A glutamate flanked by two histidines, in the HExxH pattern familiar from zinc peptidases, marks the binding site on this archaeal IrrE N-terminal-like domain-containing protein. The starting design is a 93-residue minibinder. All structures and binding effects here are inferred by computation, not observed.

Target: MKRRLTIINRSKFKTKDIEEIILGLLAGQEAPSFYLICEDVFSCKGIALTNLDKPTIIIFIQDLGQFAKTFVHELTHIQQQAKGYQNEDEAKQKEREIVID

Starting binder: MSKRIEEAIKFMESGGSAEDFMAKFGVTSDESAKKMYEELNEESLKQGVYVHATFSNDMLKTIPLVIKIMIAIFQKLKEGKKLTVEELLDVLN

Co-folded model of the target and the binder:
């Protein structure tokens, strides 16, 4: 099954590097279609929201390691919301499972 | 709680900014900004709107953006519509 990922990159990081990280993180997993908006660093790391036609993740990128961890954190909340629950500790644990090469 | 969201919508529809709304309610510290965020987030969840923000620091700089996003969502929800990605990008500008 093909994933429908729309990346809107407004950050100074290269879209190719962002895509490579996402593909690695999602390898072998089913994920919903979603929007990913990448912005330059801010005092907020990420925002996850669902009141669009697709689930949406916004990440304010400080560095690509933080991007990967924040992406998994917010994606976990999106997946939880689709199942009808929320658990912050689960999202934090998923971050800790991330291995970035 | 729903009254605070309605007040924010009315305030912004009359031309007020999210920053002006925060100042009107005495939100001048990270602690008061965190409290306002938590109250708005609780109300959003009650209405089936999920918005989760992860802060790093300086919540006073972040909270106006979160309020703008939440209000844009609620304005569309009152019309029975969803926020478009283009509208979200405009809010992020």
């Amino acid at each position: 099954m093909k994933r429908r990922l729309t990346i809107i990159n407004r950050s100074k990081f290269k879209t190719k590097d962002i895509e490579e990280i996402i593909l690695g993180l999602l390898a072998g997993q089913e994920a919903p279609s979603f929007y990913l908006i990448c912005e330059d660093v801010f005092s907020c790391k990420g925002i996850a929201l669902t009141n669009l036609d697709k689930p949406t993740i916004i990440i304010f990128i400080q560095d690509l390691g933080q991007f990967a961890k924040t992406f998994v954190h917010e994606l976990t909340h999106i997946q939880q919301q689709a199942k009808g629950y929320q658990n912050e500790d689960e999202a934090k644990q998923k971050e800790r499972e991330i291995v970035i090469d | 709680m729903s009254k605070r969201i309605e007040e924010a919508i009315k305030f912004m529809e009359s031309g007020g900014s999210a920053e002006d709304f925060m100042a009107k309610f005495g939100v001048t510290s990270d602690e008061s900004a965190k409290k306002m965020y938590e109250e708005l987030n609780e109300e959003s969840l009650k209405q089936g709107v999920y918005v989760h923000a992860t802060f790093s620091n300086d919540m006073l700089k972040t909270i106006p953006l979160v309020i703008k996003i939440m209000i844009a969502i609620f304005q569309k929800l009152k019309e029975g519509k969803k926020l478009t990605v283009e509208e979200l990008l405009d809010v992020l500008n």

The binder's strand pairs with the target strand at Lys45 to Ala48 and faces target His73, Glu74 and His77, while its last helix covers a patch around target Ile37. Replacements are always in the binder. Each mutant is made from and compared with the template, the best design so far.

## Mutant 1

What follows from Thr54 to Ser, Asn57 to Glu and Leu83 to Phe?

Result: The score is essentially unchanged, and the template stays. In the strand, Ser54 keeps the backbone pairing and the hydrogen bond to target Glu74, but stops packing against target Lys45. Phe83 trades a backbone bond with target Asn51 for contact with target Leu52.

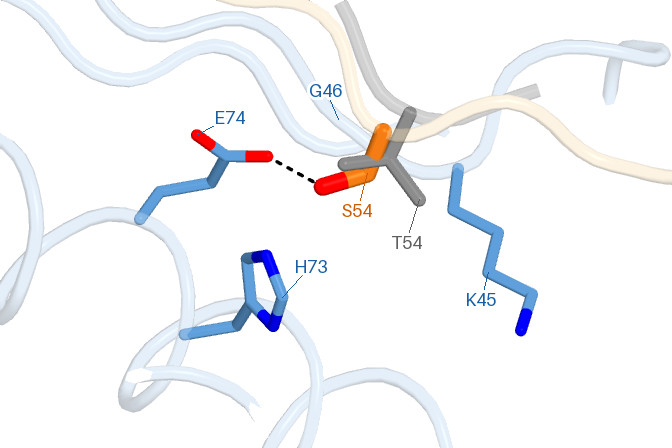
Thr54 to Ser near target Lys45 and Glu74, with the old side chain gray, the new orange and target residues blue. These views use one predicted model apiece and draw its polar contacts as dashes; a bond that most other predictions lack is treated as absent in the text.

## Mutant 2

How do Lys61 to Tyr, Ile69 to Met, Leu89 to Ala and Asn93 to Asp fare?

Result: They are computed to be unfavorable. In the last helix, small Ala89 no longer reaches target Ile37, and terminal Asp93 loses the hydrogen bond to target Arg10. These losses may outweigh new packing by Tyr61 and Met69 against target Phe42 and Ile47.

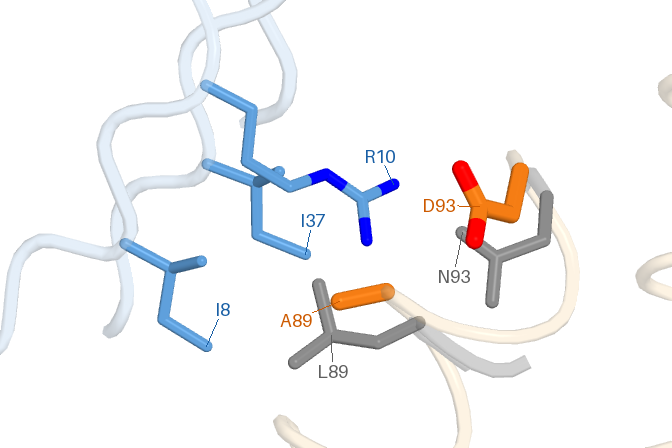
Leu89 to Ala and Asn93 to Asp, with target Ile8, Arg10 and Ile37.

## Mutant 3

What about Phe55 to Leu, Asn57 to Ser, Leu65 to Glu and Leu89 to Tyr?

Result: The modelled interface deteriorates sharply. Leu65 lies against target Phe42 and Phe60; glutamate keeps only Phe42 and brings charge to a hydrophobic spot, a plausible cost. Tyr89 retains leucine's partners, but binder Tyr50 loses its backbone bond with target Thr50.

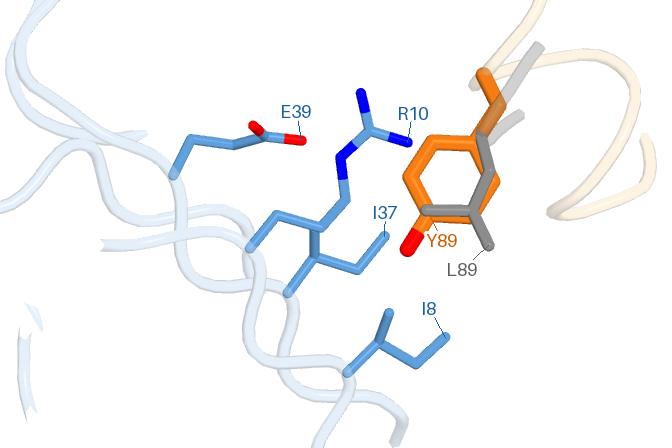
Leu89 to Tyr, with target Ile8, Arg10 and Ile37.

## Mutant 4

How do Asp58 to Ser, Leu89 to Tyr and Asn93 to Trp compare?

Result: This mutant is inferior by the score. Tyr89 keeps target Ile8 and Ile37 but leaves Arg10. Trp93 packs against target Arg10 and Glu39, moving its hydrogen bond from the former to the latter. These contacts do not clearly explain the decline.

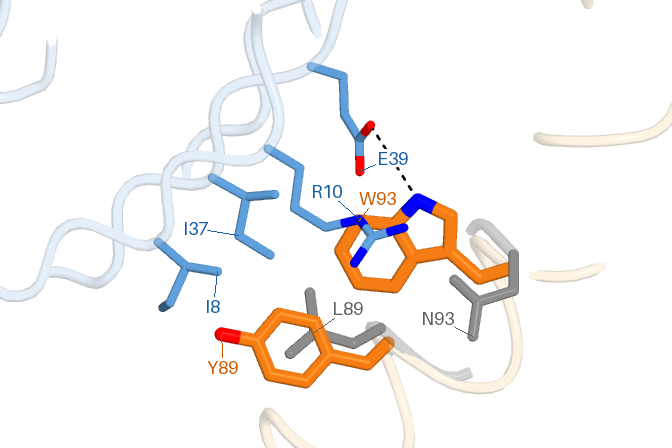
Leu89 to Tyr and Asn93 to Trp, with target Arg10, Ile37 and Glu39.

## Mutant 5

What happens with Leu65 to Phe, Leu88 to Pro and Asn93 to Leu?

Result: The mutant is far inferior by the score, and no reliable complex emerges. Leu88 normally nestles against target Ile37, Leu52 and Ile58. Proline lacks the amide hydrogen a helix needs and may distort this one, though it is not tested alone.

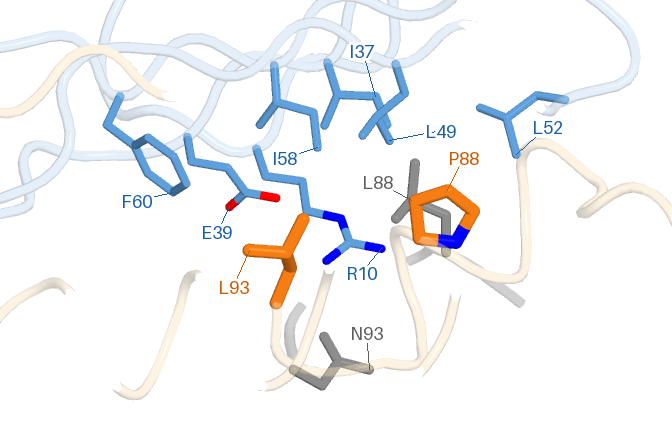
Leu88 to Pro and Asn93 to Leu, with target Arg10, Ile37, Leu52 and Ile58.

## Mutant 6

What comes of His52 to Gln, Leu83 to Asn and Leu89 to His?

Result: The set is computed to be strongly unfavorable, leaving the binder's placement uncertain. The template's His52 hydrogen-bonds to target Glu74 and Glu88 and rests against target His77. Glutamine may not reproduce this, but the other replacements also remove leucines from the interface.

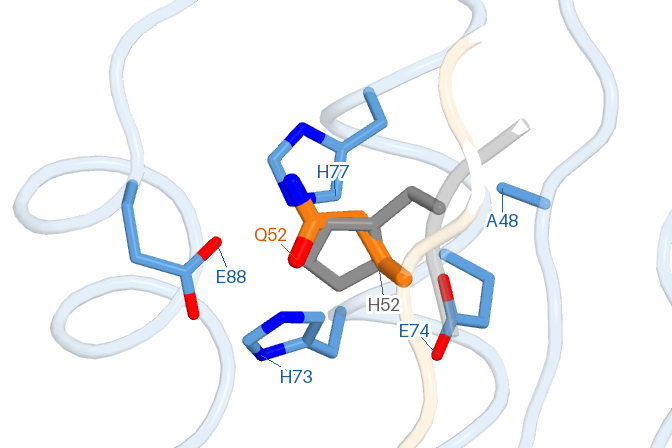
His52 to Gln, with target Glu74, His77 and Glu88.

## Mutant 7

Where do Phe55 to Tyr, Ser56 to Thr, Leu83 to Arg and Leu88 to Met lead?

Result: The score holds about level, so the template remains. Thr56 preserves serine's bonds to target Ser43, and Tyr55 stays peripheral. Arg83 loses the backbone bond to target Asn51. Met88, still hydrophobic, keeps only target Leu52, with no evident net penalty.

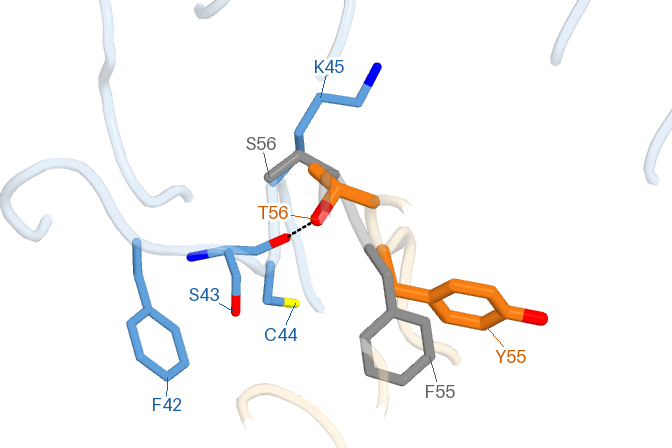
Ser56 to Thr and Phe55 to Tyr, with target Ser43, Cys44 and Lys45.

## Mutant 8

What is the effect of Val51 to Phe, His52 to Met and Leu88 to Trp?

Result: A steep deterioration of the modelled interface follows. Met52 keeps its backbone pairing with target Ala48 but loses the hydrogen bonds to target Glu74 and Glu88. Phe51 and Trp88 both add contact with target Leu49, which apparently cannot compensate.

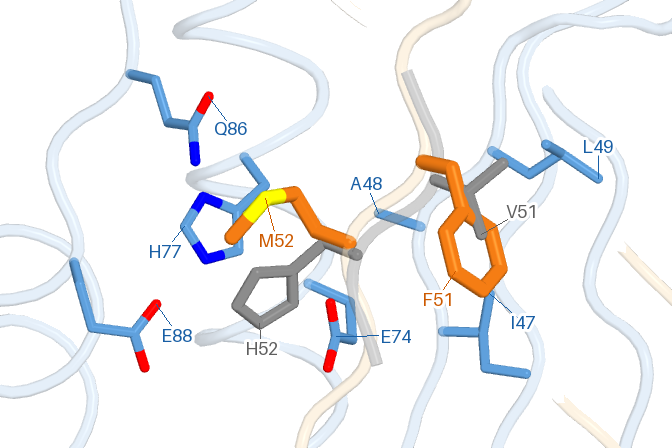
His52 to Met and Val51 to Phe, with target Leu49, Glu74 and Glu88.

## Mutant 9

How does the binder take Leu83 to Asp, Val85 to Phe and Leu92 to His?

Result: It becomes far inferior by the score, with no dependable binding arrangement. In the template, Val85 touches target Tyr35, and Leu92 covers target Ile37 and Ile58. Added bulk or polarity could upset this patch, but the cause is unresolved.

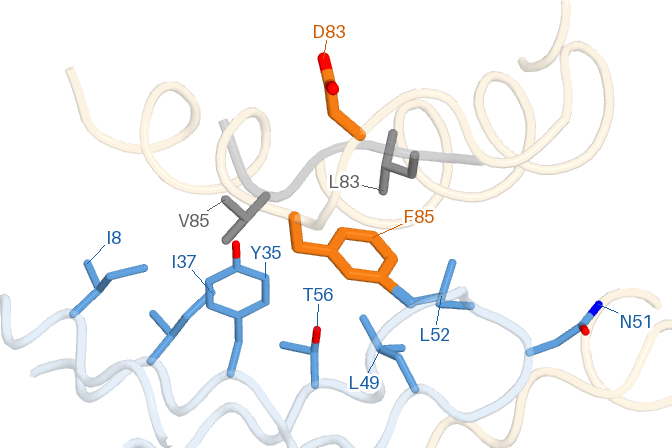
Val85 to Phe and Leu83 to Asp, with target Tyr35, Asn51 and Leu52.

## Mutant 10

What do Tyr50 to Phe, Lys61 to Trp, Ile69 to Met and Leu88 to Lys do?

Result: Together they are computed to be highly unfavorable. Phe50 keeps the loop's packing but, lacking a hydroxyl, loses hydrogen bonds to target His77 and Gln86. Charged Lys88 abandons target Ile37, Leu52 and Ile58 for Leu49 and Thr56. Either change could contribute.

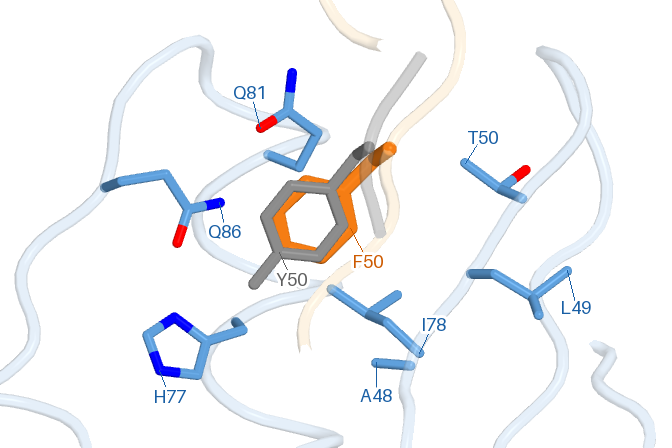
Tyr50 to Phe, with target Thr50, His77 and Gln86.

## Mutant 11

What follows from Asn57 to Ser, Ile73 to Asn and Val85 to Leu?

Result: The modelled interface improves, and all three enter the template. Where valine meets only target Tyr35, the longer Leu85 also reaches Ile8 and Ile37. Asn73 replaces packing on target Asn51 with a hydrogen bond, while Ser57 stays marginal. Fuller hydrophobic coverage and the polar pairing may both help.

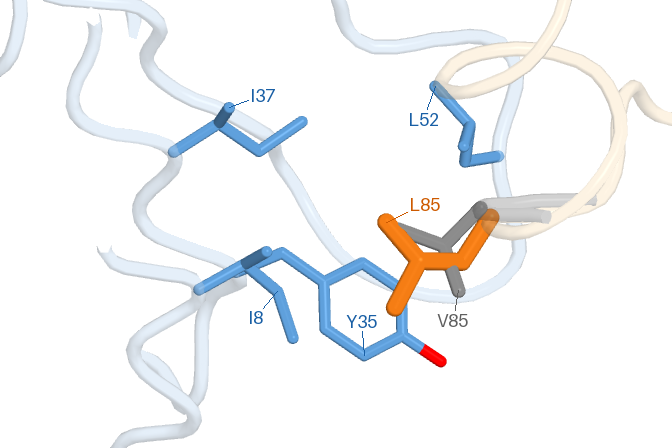
Val85 to Leu, with target Ile8, Tyr35 and Ile37.

## Mutant 12

How do Tyr50 to Arg, Asp58 to Gln and Thr84 to Val fare?

Result: By the score, the mutant is inferior. Arg50 keeps hydrogen bonds to target Thr50 and Gln86 and gains contact with His77, but loses the ring's packing on Ala48 and Thr50. A flexible chain may fit this recess less well. The other replacements only graze the target.

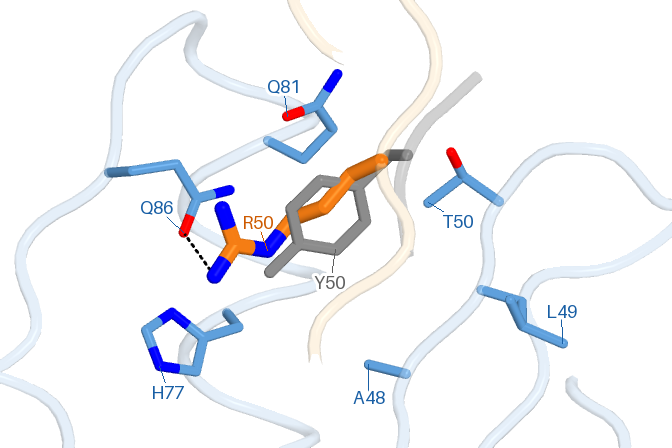
Tyr50 to Arg, with target Ala48, Thr50 and Gln86.

## Mutant 13

What about Leu85 to Ile, Leu89 to Phe and Leu92 to Ile?

Result: The modelled interface deteriorates. Ile85 exchanges target Ile37 for Leu52, while Ile92 and the unchanged Leu88 slip from target Ile37 and Ile58. Phe89 adds target Arg10. All three replacements are hydrophobic, suggesting that shape matters too.

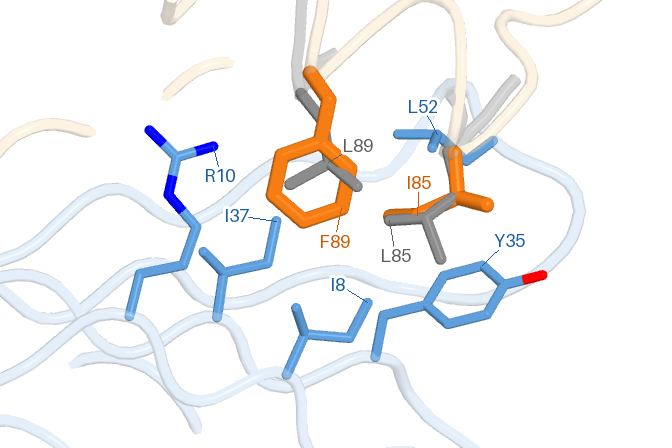
Leu85 to Ile and Leu89 to Phe, with target Ile8, Arg10 and Ile37.

## Mutant 14

What happens with Ala53 to Ser, Leu89 to Tyr and Leu92 to Val?

Result: The combination is computed to be unfavorable. Tyr89 hydrogen-bonds to target Arg10 but leaves Ile37. The shorter Val92 meets target Glu39 instead of Ile37 and Ile58, and Ser53 makes little contact. Uncovering those isoleucines is a likely cost.

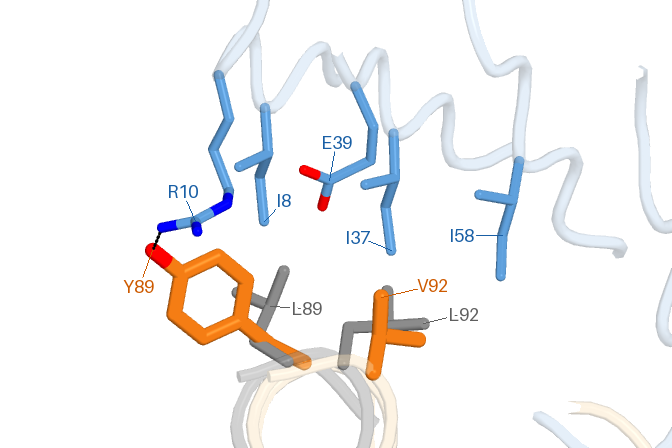
Leu89 to Tyr and Leu92 to Val, with target Arg10, Ile37 and Ile58.

## Mutant 15

What comes of Leu45 to Lys, Gly48 to His, Tyr50 to Gln and Ser56 to Trp?

Result: The design is inferior by the score. Gln50 retains polar contacts but leaves target Ala48. Bulky Trp56 finds new packing partners yet loses backbone pairing with target Ser43, and binder Thr62 loses its bonds to that serine too. The strand's end may be crowded.

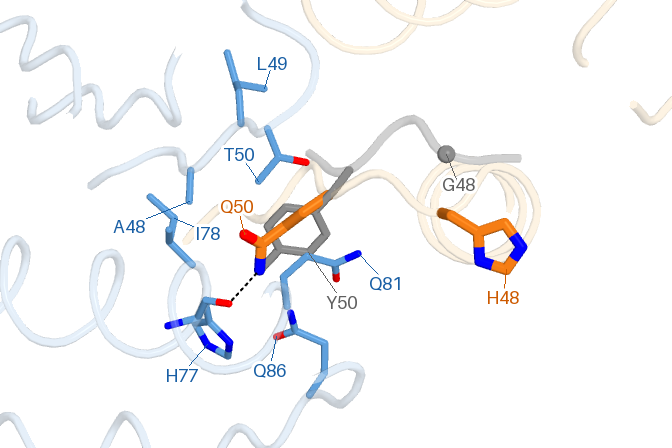
Tyr50 to Gln and Gly48 to His, with target Thr50, His77 and Gln81.

## Mutant 16

Where do Ser56 to Asp, Leu85 to Asn and Leu89 to Arg lead?

Result: They lead to a deterioration of the modelled interface. Asn85 keeps only target Tyr35 and Arg89 only target Ile8, so both leave Ile37, as might be expected of polar groups on a hydrophobic patch. Asp56 loses serine's side-chain bond to the backbone of target Ser43.

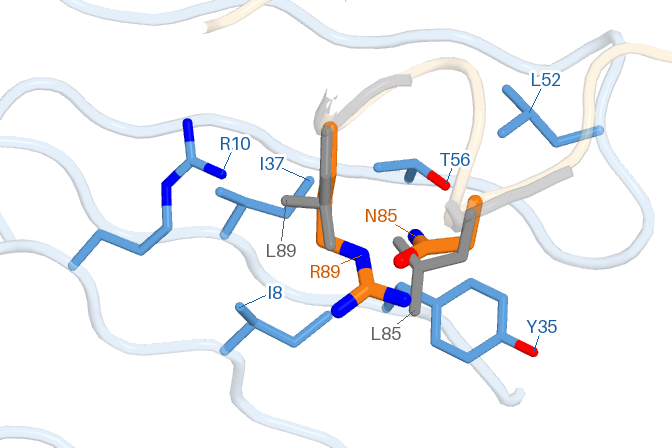
Leu85 to Asn and Leu89 to Arg, with target Ile8, Tyr35 and Ile37.

## Mutant 17

What is the effect of Met1 to Pro, Val49 to Gly, Met59 to His and Ile63 to Phe?

Result: This mutant is superior by the score and becomes the template. Only Gly49 touches the target, lightly, at Thr50 and Asn51. Elsewhere, binder Asn41 bonds to target Gln86 and binder Leu45 packs against target Gln81 and Tyr85, while Asn73 loses its hydrogen bond. Glycine may let the loop settle differently, but the explanation is indirect.

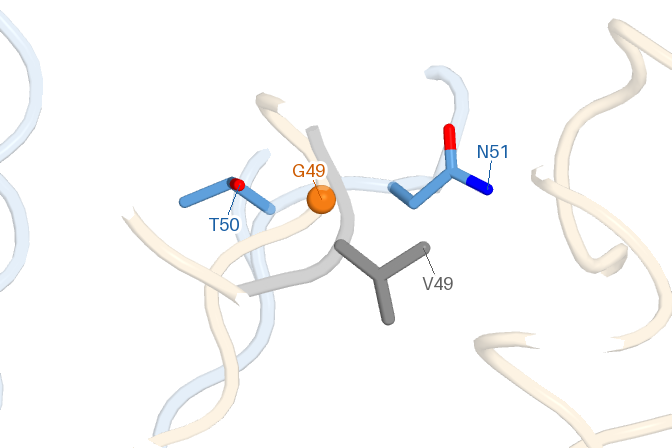
Val49 to Gly, with target Thr50 and Asn51.

## What the target wants

The best design carries the replacements of mutants 11 and 17. It is far superior to the start by the score, with a confidently predicted interface.

Final binder: PSKRIEEAIKFMESGGSAEDFMAKFGVTSDESAKKMYEELNEESLKQGGYVHATFSSDHLKTFPLVIKIMIANFQKLKEGKKLTLEELLDVLN

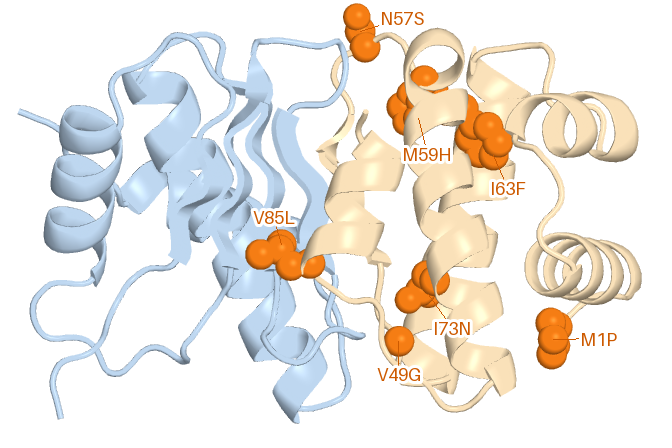
The final complex, with the target pale blue, the binder pale orange and side chains differing from the start as orange spheres.

Because replacements come in groups, individual preferences remain inferences. The predictions favor a paired strand with binder His52 bonding to target Glu74 and Glu88, and a small hydroxyl side chain at binder positions 54 and 56, facing target Glu74 and Ser43. Binder Tyr50 supplies both a ring for packing and a hydrogen bond to target Gln86.

They also favor leucines at binder positions 85, 88, 89 and 92 over target Ile8, Tyr35, Ile37 and Ile58, although methionine appears tolerable at 88. Binder Leu65 covers target Phe42 and Phe60, and Asn93 bonds to target Arg10. Avoid charged, polar or much smaller side chains in place of these leucines, aromatic bulk or proline in the last helix, and replacements that strip the hydrogen bonds from Tyr50 or His52.